Q: The target is UPF0122 protein MYPE4850 from Malacoplasma penetrans: MKELDLSQISLLIDFYGNLLTDKQLQNLIDYYFNDLSLSEIAANNNVSRTAIHDSIKKSKNELEQFENKLKFIYRFNLRKEIYKQIKDNNLLDQLLETEVEQLWKTK

The starting binder is an antibody Fv: VH: QVQLVQSGAEVKKPGSSVKVSCKASGGTFSNYVYSWVRQAPGQGLEYLGEVRVPLDITNYNKKFKGRVTITADKSTSTAYMELSSLRSEDTAVYYCARRHFLSLLDDFYNPYWGQGTMVTVSS VL: DVVMTQSPLSLPVTLGQPASISCRSSQSLEDFLGDIMLNWFQQRPGQSPRRLIYKASNRDSGVPDRFSGSGSGTDFTLKISRVEAEDVGVYYCMQHLGLRITFGQGTKLEIK

In silico complex, binder last:
């Protein structure tokens, strides 16, 4: 279950974490970022280890499906190569701002 | 003009705690990751951990897990690193560094480093 | 954690001559997008570190073109084509493939 590239899960959370419930997101953070075992997370939440395993598996699959369908990471990576050609720093800054504007302000 | 200004040098006794601040100016504080790196005298660089401000996600070097706490205060644009149960081996210069939270933007945004904070732990 | 190993740890160089610093990682540093998550930093005496190279081979803005990075997989090299007096300092490679960043031991570059 931790075989996913950690840079990949980090980017998925950066782009789509706000689409998960607070509990889903916290379980992913505990497992991948804080390196807690399934048993430790389960104990902290007063649930079974199986419940945590299923929550993390579901959350991971949802994040992957969001990117599979929406492709925000893939398309941003393509646009990045175009942005590197822009010489006008003010225009470039404005465009880059559109890529990150409001990602997390809904909290 | 981006600046990261750290709090001043501290002398601490073994067993105590230290909290180092890193005040950021320039840019939107909430768009960044604040990392902490230390350097013992004559030694190399050692990563402690970071806070990803957009989601308030922390990540720690497991060597320091349980002793280090990294936080961010959006209202004052300040990141903090607190190290507890200090030992003489914790004597070092502590740096904060800032990077954009999206690694895809590394091509466009250079990281910035604070000036460093000397923490001396002596009995 | 990913172990980063630099060589040499001490590098005396005559002004105007080339310098080469090696860095080896305990595992591949290529991420899922094909980017190599390896940075090179310079720390001049008494100063904070400064990034020179990101993604193994890309110079940061303001970094002289005498600095170049190369490598893939687990073997990486920083080269200085013609060493100048201002290049004195300690050079670090750093990996950030996962969330737990690690540095090489550092290479101290000195003028003979």
């Amino acid at each position: 279950m931790k075989e996913l590239d950690l840079s990949q899960i980090s980017l998925l959370i950066d782009f789509y974490g706000n689409l998960l419930t607070d509990k889903q997101l916290q379980n992913l953070i505990d497992y991948y970022f804080n390196d807690l075992s399934l048993s430790e997370i389960a104990a902290n939440n007063n649930v079974s280890r199986t419940a945590i395993h299923d929550s993390i598996k579901k959350s991971k699959n949802e994040l992957e499906q969001f990117e599979n369908k929406l492709k925000f990471i893939y398309r941003f990576n393509l646009r990045k190569e175009i942005y590197k050609q822009i010489k006008d720093n003010n225009l470039l800054d404005q465009l880059l701002e559109t890529e990150v504007e409001q990602l997390w302000k809904t909290k | 003009q981006v600046q990261l200004v750290q709090s001043g040098a501290e002398v601490k006794k073994p067993g105590s705690s230290v909290k180092v601040s890193c005040k950021a100016s320039g840019g939107t504080f909430s768009n960044y990751v604040y990392s902490w790196v230390r350097q013992a005298p004559g030694q190399g660089l050692e990563y402690l951990g970071e806070v990803r401000v957009p989601l308030d996600i922390t990540n720690y070097n497991k060597k320091f897990k349980g002793r280090v706490t990294i936080t961010a205060d959006k209202s004052t644009s300040t990141a903090y690193m607190e190290l507890s149960s200090l030992r003489s081996e914790d004597t070092a210069v502590y740096y904060c560094a800032r990077r954009h939270f999206l690694s895809l933007l590394d091509d466009f945004y250079n990281p910035y480093w604070g000036q460093g904070t000397m923490v001396t732990v002596s009995s | 954690d990913v172990v980063m190993t630099q060589s040499p740890l001490s590098l005396p160089v005559t002004l105007g001559q080339p310098a080469s610093i090696s860095c080896r990682s305990s595992q591949s540093l290529e991420d899922f997008l094909g980017d190599i998550m390896l940075n090179w930093f310079q720390q001049r005496p008494g100063q904070s570190p400064r990034r020179l190279i990101y993604k193994a081979s890309n110079r940061d803005s303001g970094v002289p073109d005498r600095f170049s990075g190369s490598g893939s997989g687990t073997d990486f090299t920083l080269k200085i084509s013609r060493v100048e007096a201002e290049d004195v300092g300690v050079y670090y490679c750093m990996q950030h493939l996962g969330l737990r960043i690690t540095f090489g031991q550092g290479t101290k570059l000195e003028i003979k």

Where do they meet?

A: On a mostly helical surface. The target offers hydrophobic patches around Leu11, Phe15 and Phe76, around Tyr83 and Leu96, and at Ile29 and Phe33, alongside charged Asp14, Lys80 and Lys84. Binder residues are marked HC or LC for heavy or light chain and numbered sequentially along each; unmarked residues are the target's. All structures and binding effects here are model predictions, so experiments might show something different.

Q: LC Leu99 rests against Phe33. Is the LC L99M variant a stronger binder than the start, or a weaker one?

A: Neither; it is predicted to bind equivalently. Methionine keeps Phe33 and also reaches Ser10, apparently doing much the same hydrophobic job. The start remains our baseline, the best design so far.

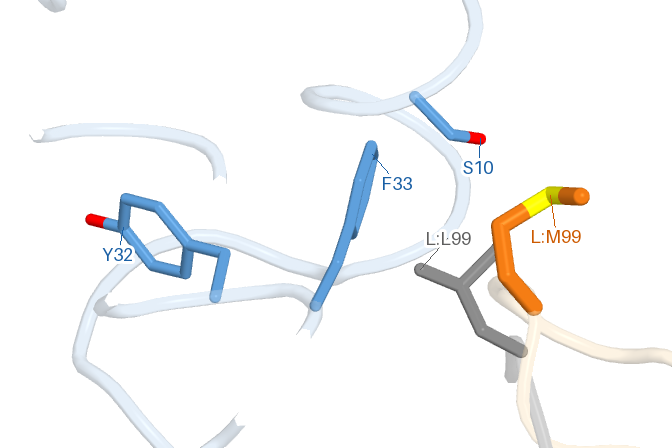
LC L99M near Ser10, Tyr32 and Phe33, with the old side chain gray, the new one orange and target residues blue. These views use one predicted model apiece and draw its polar contacts as dashes; only those that persist from model to model count as bonds in the text.

Q: HC Leu105 contacts Phe76, while LC Arg100 grazes Leu6, Tyr32, Phe33 and Asp35. What does HC L105M + LC R100K do to binding?

A: It strengthens predicted binding and becomes the baseline. The flexible methionine spans Phe76 and Leu96, and the lysine forms a salt bridge with Asp35. Either could help, but their contributions can't be separated here.

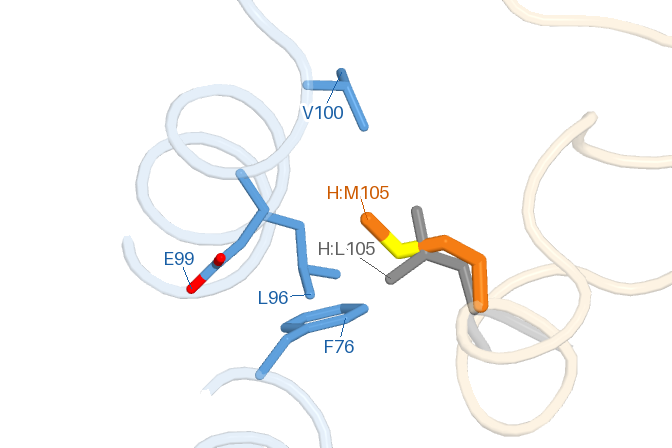
HC L105M beside Phe76, Leu96, Glu99 and Val100.

Q: HC Phe101 lies against Asp14, Val100 and Leu103, and HC Asp107 pairs with Lys80 and Lys84. Should I expect HC F101R + HC D107E to leave binding intact, or change it?

A: Expect a change for the worse. The arginine bridges to Asp14 and hydrogen-bonds to the Val100 backbone, but HC Arg52 loses its own Asp14 bridge. The glutamate keeps both lysines while approaching Glu81. Competition for Asp14 or repulsion between the acids may be responsible.

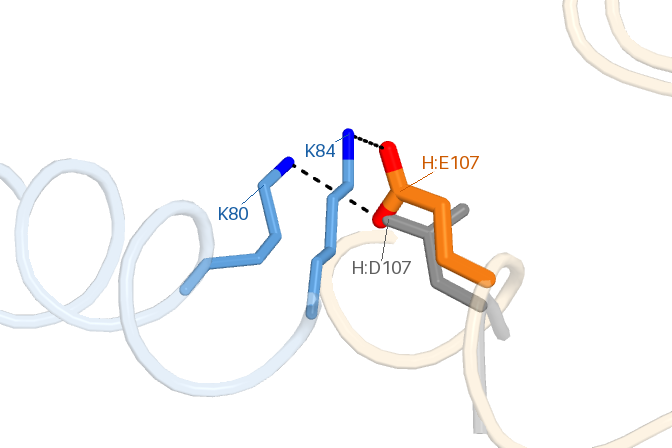
HC D107E beside Lys80 and Lys84.

Q: HC Leu104 sits among Leu11, Phe15, Phe76 and Asn77. How would HC L104M change engagement with the target?

A: Modelled engagement is essentially unchanged. Methionine trades Phe15 for Ile73 and keeps the rest, which looks like an even exchange of hydrophobic contact. The baseline keeps leucine.

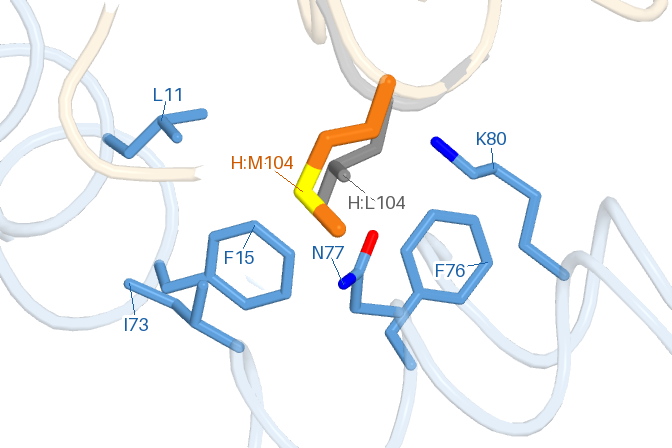
HC L104M among Leu11, Phe15, Ile73, Phe76, Asn77 and Lys80.

Q: LC Gly98 only brushes Leu6 and Ser7. Does LC G98V make a better, worse or equivalent binder?

A: A worse one, by prediction. Valine merely grazes Leu6, while LC Phe32 loses Ser7 and LC Lys100 loses its Asp35 bridge. The loop may need glycine's flexibility or small size to position its neighbours.

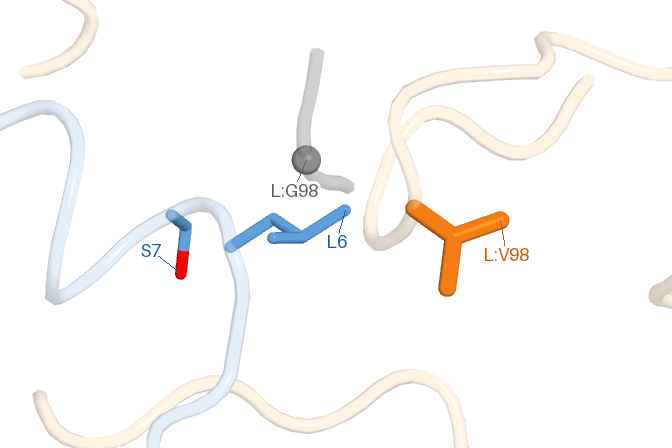
LC G98V near Leu6 and Ser7.

Q: LC Lys100 has that salt bridge to Asp35. Is binding up, down or flat after LC K100Y?

A: Flat, as computed, so lysine stays. Tyrosine finds no lasting contact. The bridge may be dispensable, or gains elsewhere, such as HC Arg52 meeting Phe33, may offset its loss.

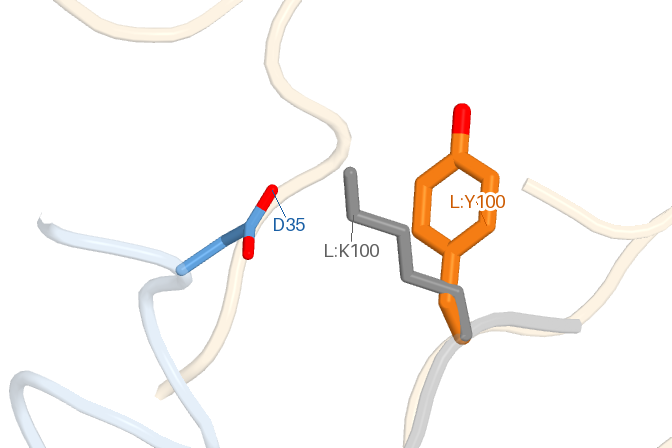
LC K100Y near Asp35.

Q: Back to HC Leu104, against Leu11, Phe15, Phe76 and Asn77. Is HC L104I stronger than the baseline, or weaker?

A: Neither, in the prediction, and it isn't adopted. Isoleucine gives up Asn77 but holds Leu11, Phe15 and Phe76. This patch seems to accept several hydrophobic shapes.

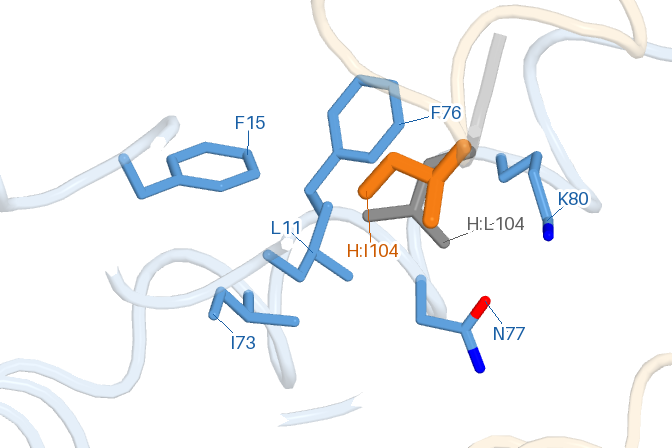
HC L104I among Leu11, Phe15, Ile73, Phe76, Asn77 and Lys80.

Q: What does HC L104D do, putting an acid in place of that same leucine?

A: It weakens predicted binding. Aspartate keeps Phe76 and gains a salt bridge and a backbone hydrogen bond to Lys80, but abandons Leu11, Phe15 and Asn77. Since methionine and isoleucine are tolerated, the charge pair probably can't repay the lost hydrophobic burial.

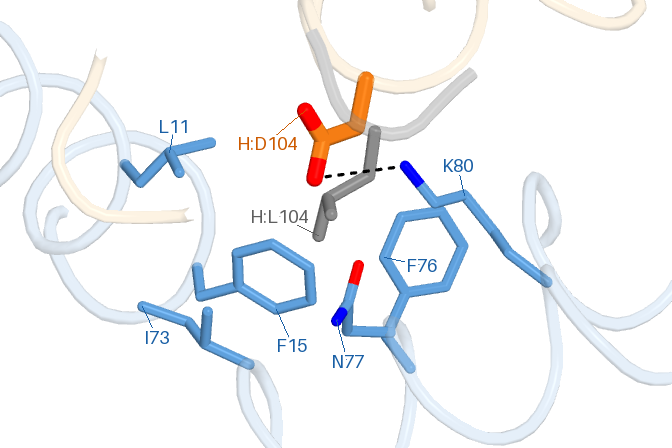
HC L104D among Leu11, Phe15, Ile73, Phe76, Asn77 and Lys80.

Q: HC Pro54 leans on Trp104, and HC Phe101 on Asp14, Val100 and Leu103. Should HC P54L + HC F101N leave binding intact, or change it?

A: The predicted change is for the worse. Leucine still meets Trp104, while asparagine hydrogen-bonds to Asp14 and lets go of Val100 and Leu103. HC Leu104 also loses Leu11. Disturbed packing may be the cost, though this variant alone can't assign it to either mutation.

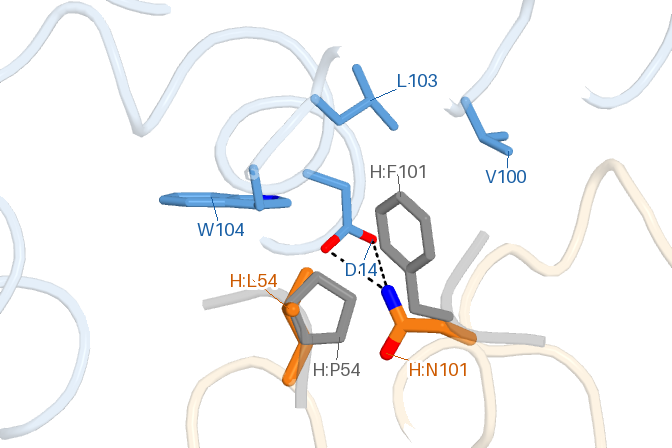
HC P54L + HC F101N with Asp14, Val100, Leu103 and Trp104.

Q: HC Leu102 touches Asp14 and Phe15. How would HC L102Y alter engagement?

A: It stays about level in the model, so leucine remains. The larger ring adds Val100 and Trp104, but HC Pro54 and HC Leu55 both lose Trp104. Contact seems to be redistributed with little net gain.

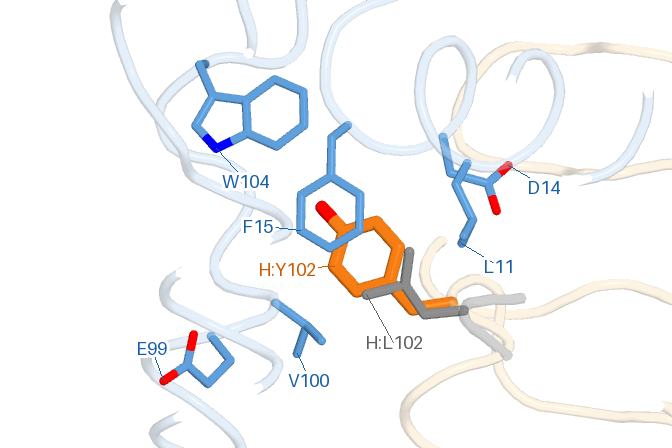
HC L102Y with Leu11, Asp14, Phe15, Glu99, Val100 and Trp104.

Q: HC Ile57, in CDR-H2, lies against Ile29 and Phe33. How does HC I57V rate: better, worse or equivalent?

A: Slightly better in predicted binding, and it joins the baseline. The smaller valine keeps Ile29 and drops Phe33. The contacts don't explain the gain.

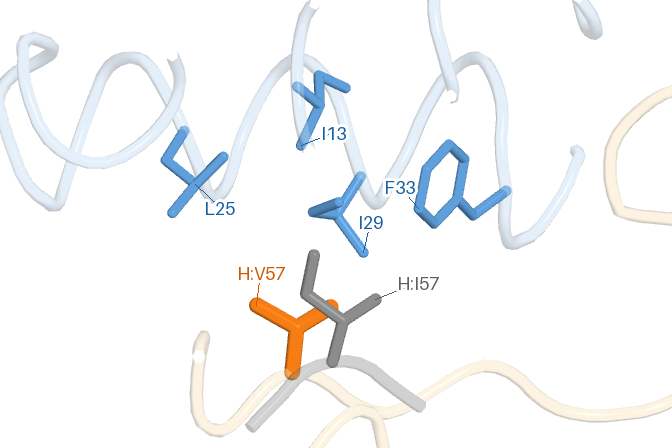
HC I57V near Ile13, Leu25, Ile29 and Phe33.

Q: HC Arg99 has no consistent target partner, and HC Ser103 just skims Leu11. Up, down or flat after HC R99S + HC S103V?

A: Down, according to the prediction. Neither new residue holds on to the target, and HC Phe101 loses Val100 and Leu103. One or both original residues may support the shape of CDR-H3.

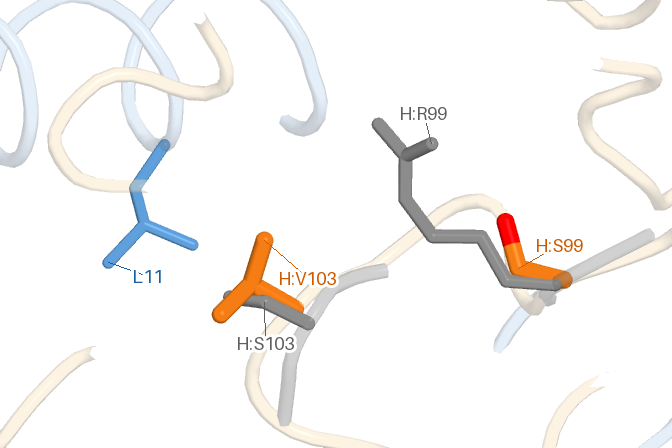
HC R99S + HC S103V with Leu11.

Q: HC Phe101 now touches Asp14, Val100, Leu103 and Trp104. Is HC F101N alone a stronger binder or a weaker one?

A: Neither; it is modelled as equivalent and isn't kept. Asparagine retains only Trp104, suggesting that the ring brings little net benefit. That casts suspicion on HC P54L in the earlier pair, although the baseline has since changed.

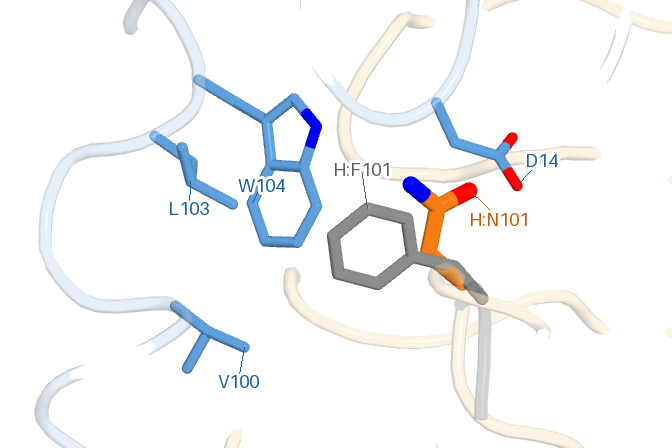
HC F101N with Asp14, Val100, Leu103 and Trp104.

Q: HC Asn59 meets Phe33. LC Lys100 bridges to Asp35, touches Leu6 and sits near the like-charged Lys2. What does HC N59K + LC K100W do?

A: Nothing notable; predicted binding holds steady, as does the baseline. The new lysine keeps Phe33, and tryptophan settles against Asn34. Fresh packing and relief from Lys2 may balance the lost bridge.

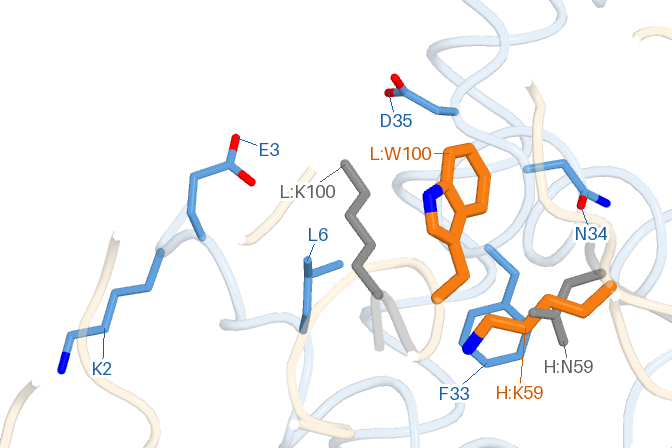
HC N59K + LC K100W with Lys2, Glu3, Leu6, Phe33, Asn34 and Asp35.

Q: HC Asp56 makes no persistent contact with the target. Should I expect HC D56N to preserve binding, or change it?

A: Expect it to stay intact. Asparagine has no regular partner either, though HC Arg52 gains a hydrogen bond to Ser10. The charge here seems unimportant, and the baseline stands.

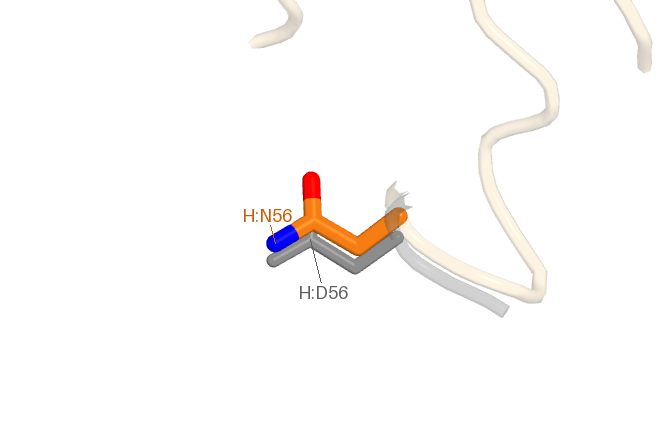
HC D56N, with no target residue near enough to show.

Q: HC Phe108 nestles among Lys80, Tyr83, Lys84, Leu92 and Leu96, and LC Leu99 touches Phe33. How would HC F108D + LC L99V change engagement?

A: It slightly weakens modelled engagement. Valine keeps Phe33, but aspartate holds none of the ring's partners, and the binder shifts on the target. Losing the aromatic packing is a plausible cause, perhaps cushioned by new hydrogen bonds from HC Thr28 to Asp93 and Glu97, but neither mutation is isolated.

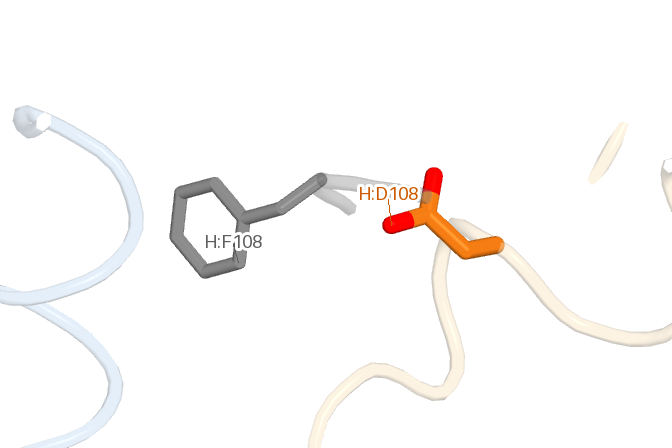
HC F108D, with the old binder overlaid on the new pose and no target residue near enough to show.

Q: HC F101G removes the ring that touches Asp14, Val100, Leu103 and Trp104. Is binding up, down or flat?

A: Up, as computed, making this the baseline. Glycine only grazes Asp14 and Trp104, while HC Asn31 gains Trp104 and HC Leu55 gains Gly17 and Asn18. Those HC Leu55 contacts also appear with HC F101N, so they are unlikely to be the whole reason. Glycine may let the loop settle in a way that larger residues don't.

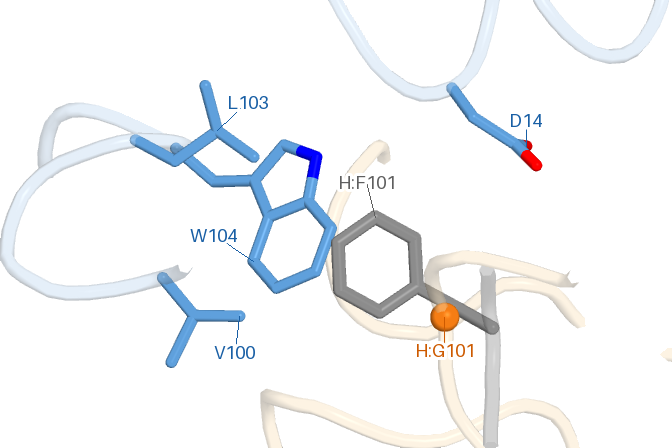
HC F101G with Asp14, Val100, Leu103 and Trp104.

Q: HC Pro54 still rests on Trp104. Is HC P54A better, worse or equivalent?

A: Equivalent in the prediction, so proline stays. Alanine keeps Trp104, which loses HC Leu55 but gains HC His100. A compact side chain appears sufficient here.

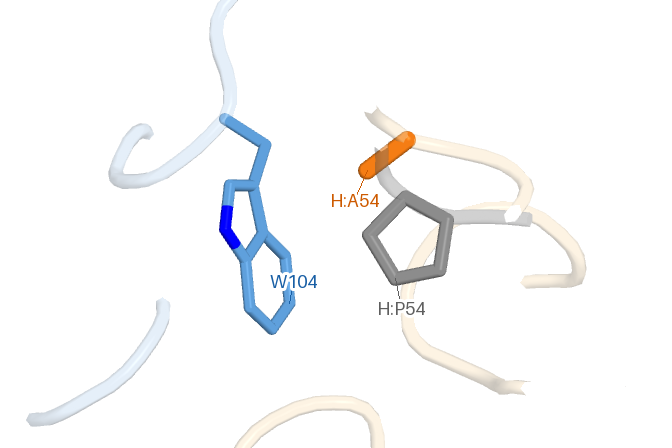
HC P54A beside Trp104.

Q: Which design is best overall?

A: The one carrying HC I57V + HC F101G + HC L105M + LC R100K. It is predicted to bind far better than the start, with a confidently modelled interface. Its sequence is: VH: QVQLVQSGAEVKKPGSSVKVSCKASGGTFSNYVYSWVRQAPGQGLEYLGEVRVPLDVTNYNKKFKGRVTITADKSTSTAYMELSSLRSEDTAVYYCARRHGLSLMDDFYNPYWGQGTMVTVSS VL: DVVMTQSPLSLPVTLGQPASISCRSSQSLEDFLGDIMLNWFQQRPGQSPRRLIYKASNRDSGVPDRFSGSGSGTDFTLKISRVEAEDVGVYYCMQHLGLKITFGQGTKLEIK

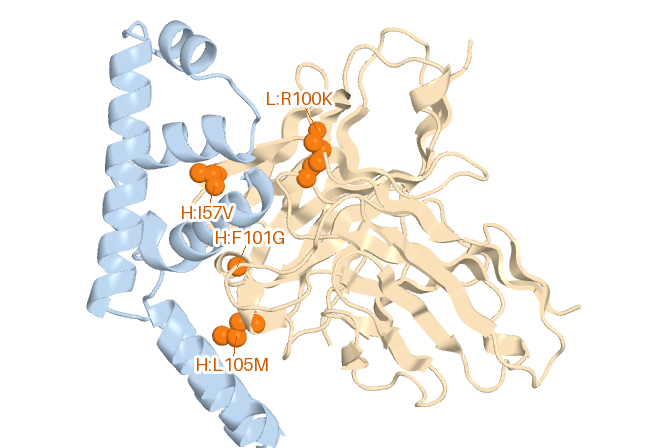
The final complex, with the target pale blue, the binder pale orange and side chains that differ from the start as orange spheres.

Q: What does this target want from a binder?

A: The predictions favor a hydrophobic CDR-H3 spread across the helices. HC Leu102 covers Phe15, Val100, Leu103 and Trp104. HC Leu104 fills the patch at Leu11, Phe15 and Phe76, where isoleucine or methionine also serves. HC Met105 spans Phe76 and Leu96, and aromatic HC Phe108 lies against Tyr83, Leu92 and Leu96. At HC position 101, glycine is favored over phenylalanine or asparagine.

Around that core, the modelled interface pairs HC Arg52 with Asp14, and HC Asp107 with Lys80 and Lys84. Compact nonpolar residues suit HC positions 54 and 57, while HC Leu55 covers Ile13, LC Phe32 covers Leu11 and LC Leu99 covers Phe33. LC position 100 tolerates lysine or an aromatic.

The predictions argue against an acid at HC position 104 and valine in place of LC Gly98. With less certainty, because the mutations come in pairs, they also discourage a second arginine at Asp14, a longer acid near Glu81, leucine at HC position 54, an acid replacing HC Phe108, and disturbing HC Arg99 and HC Ser103.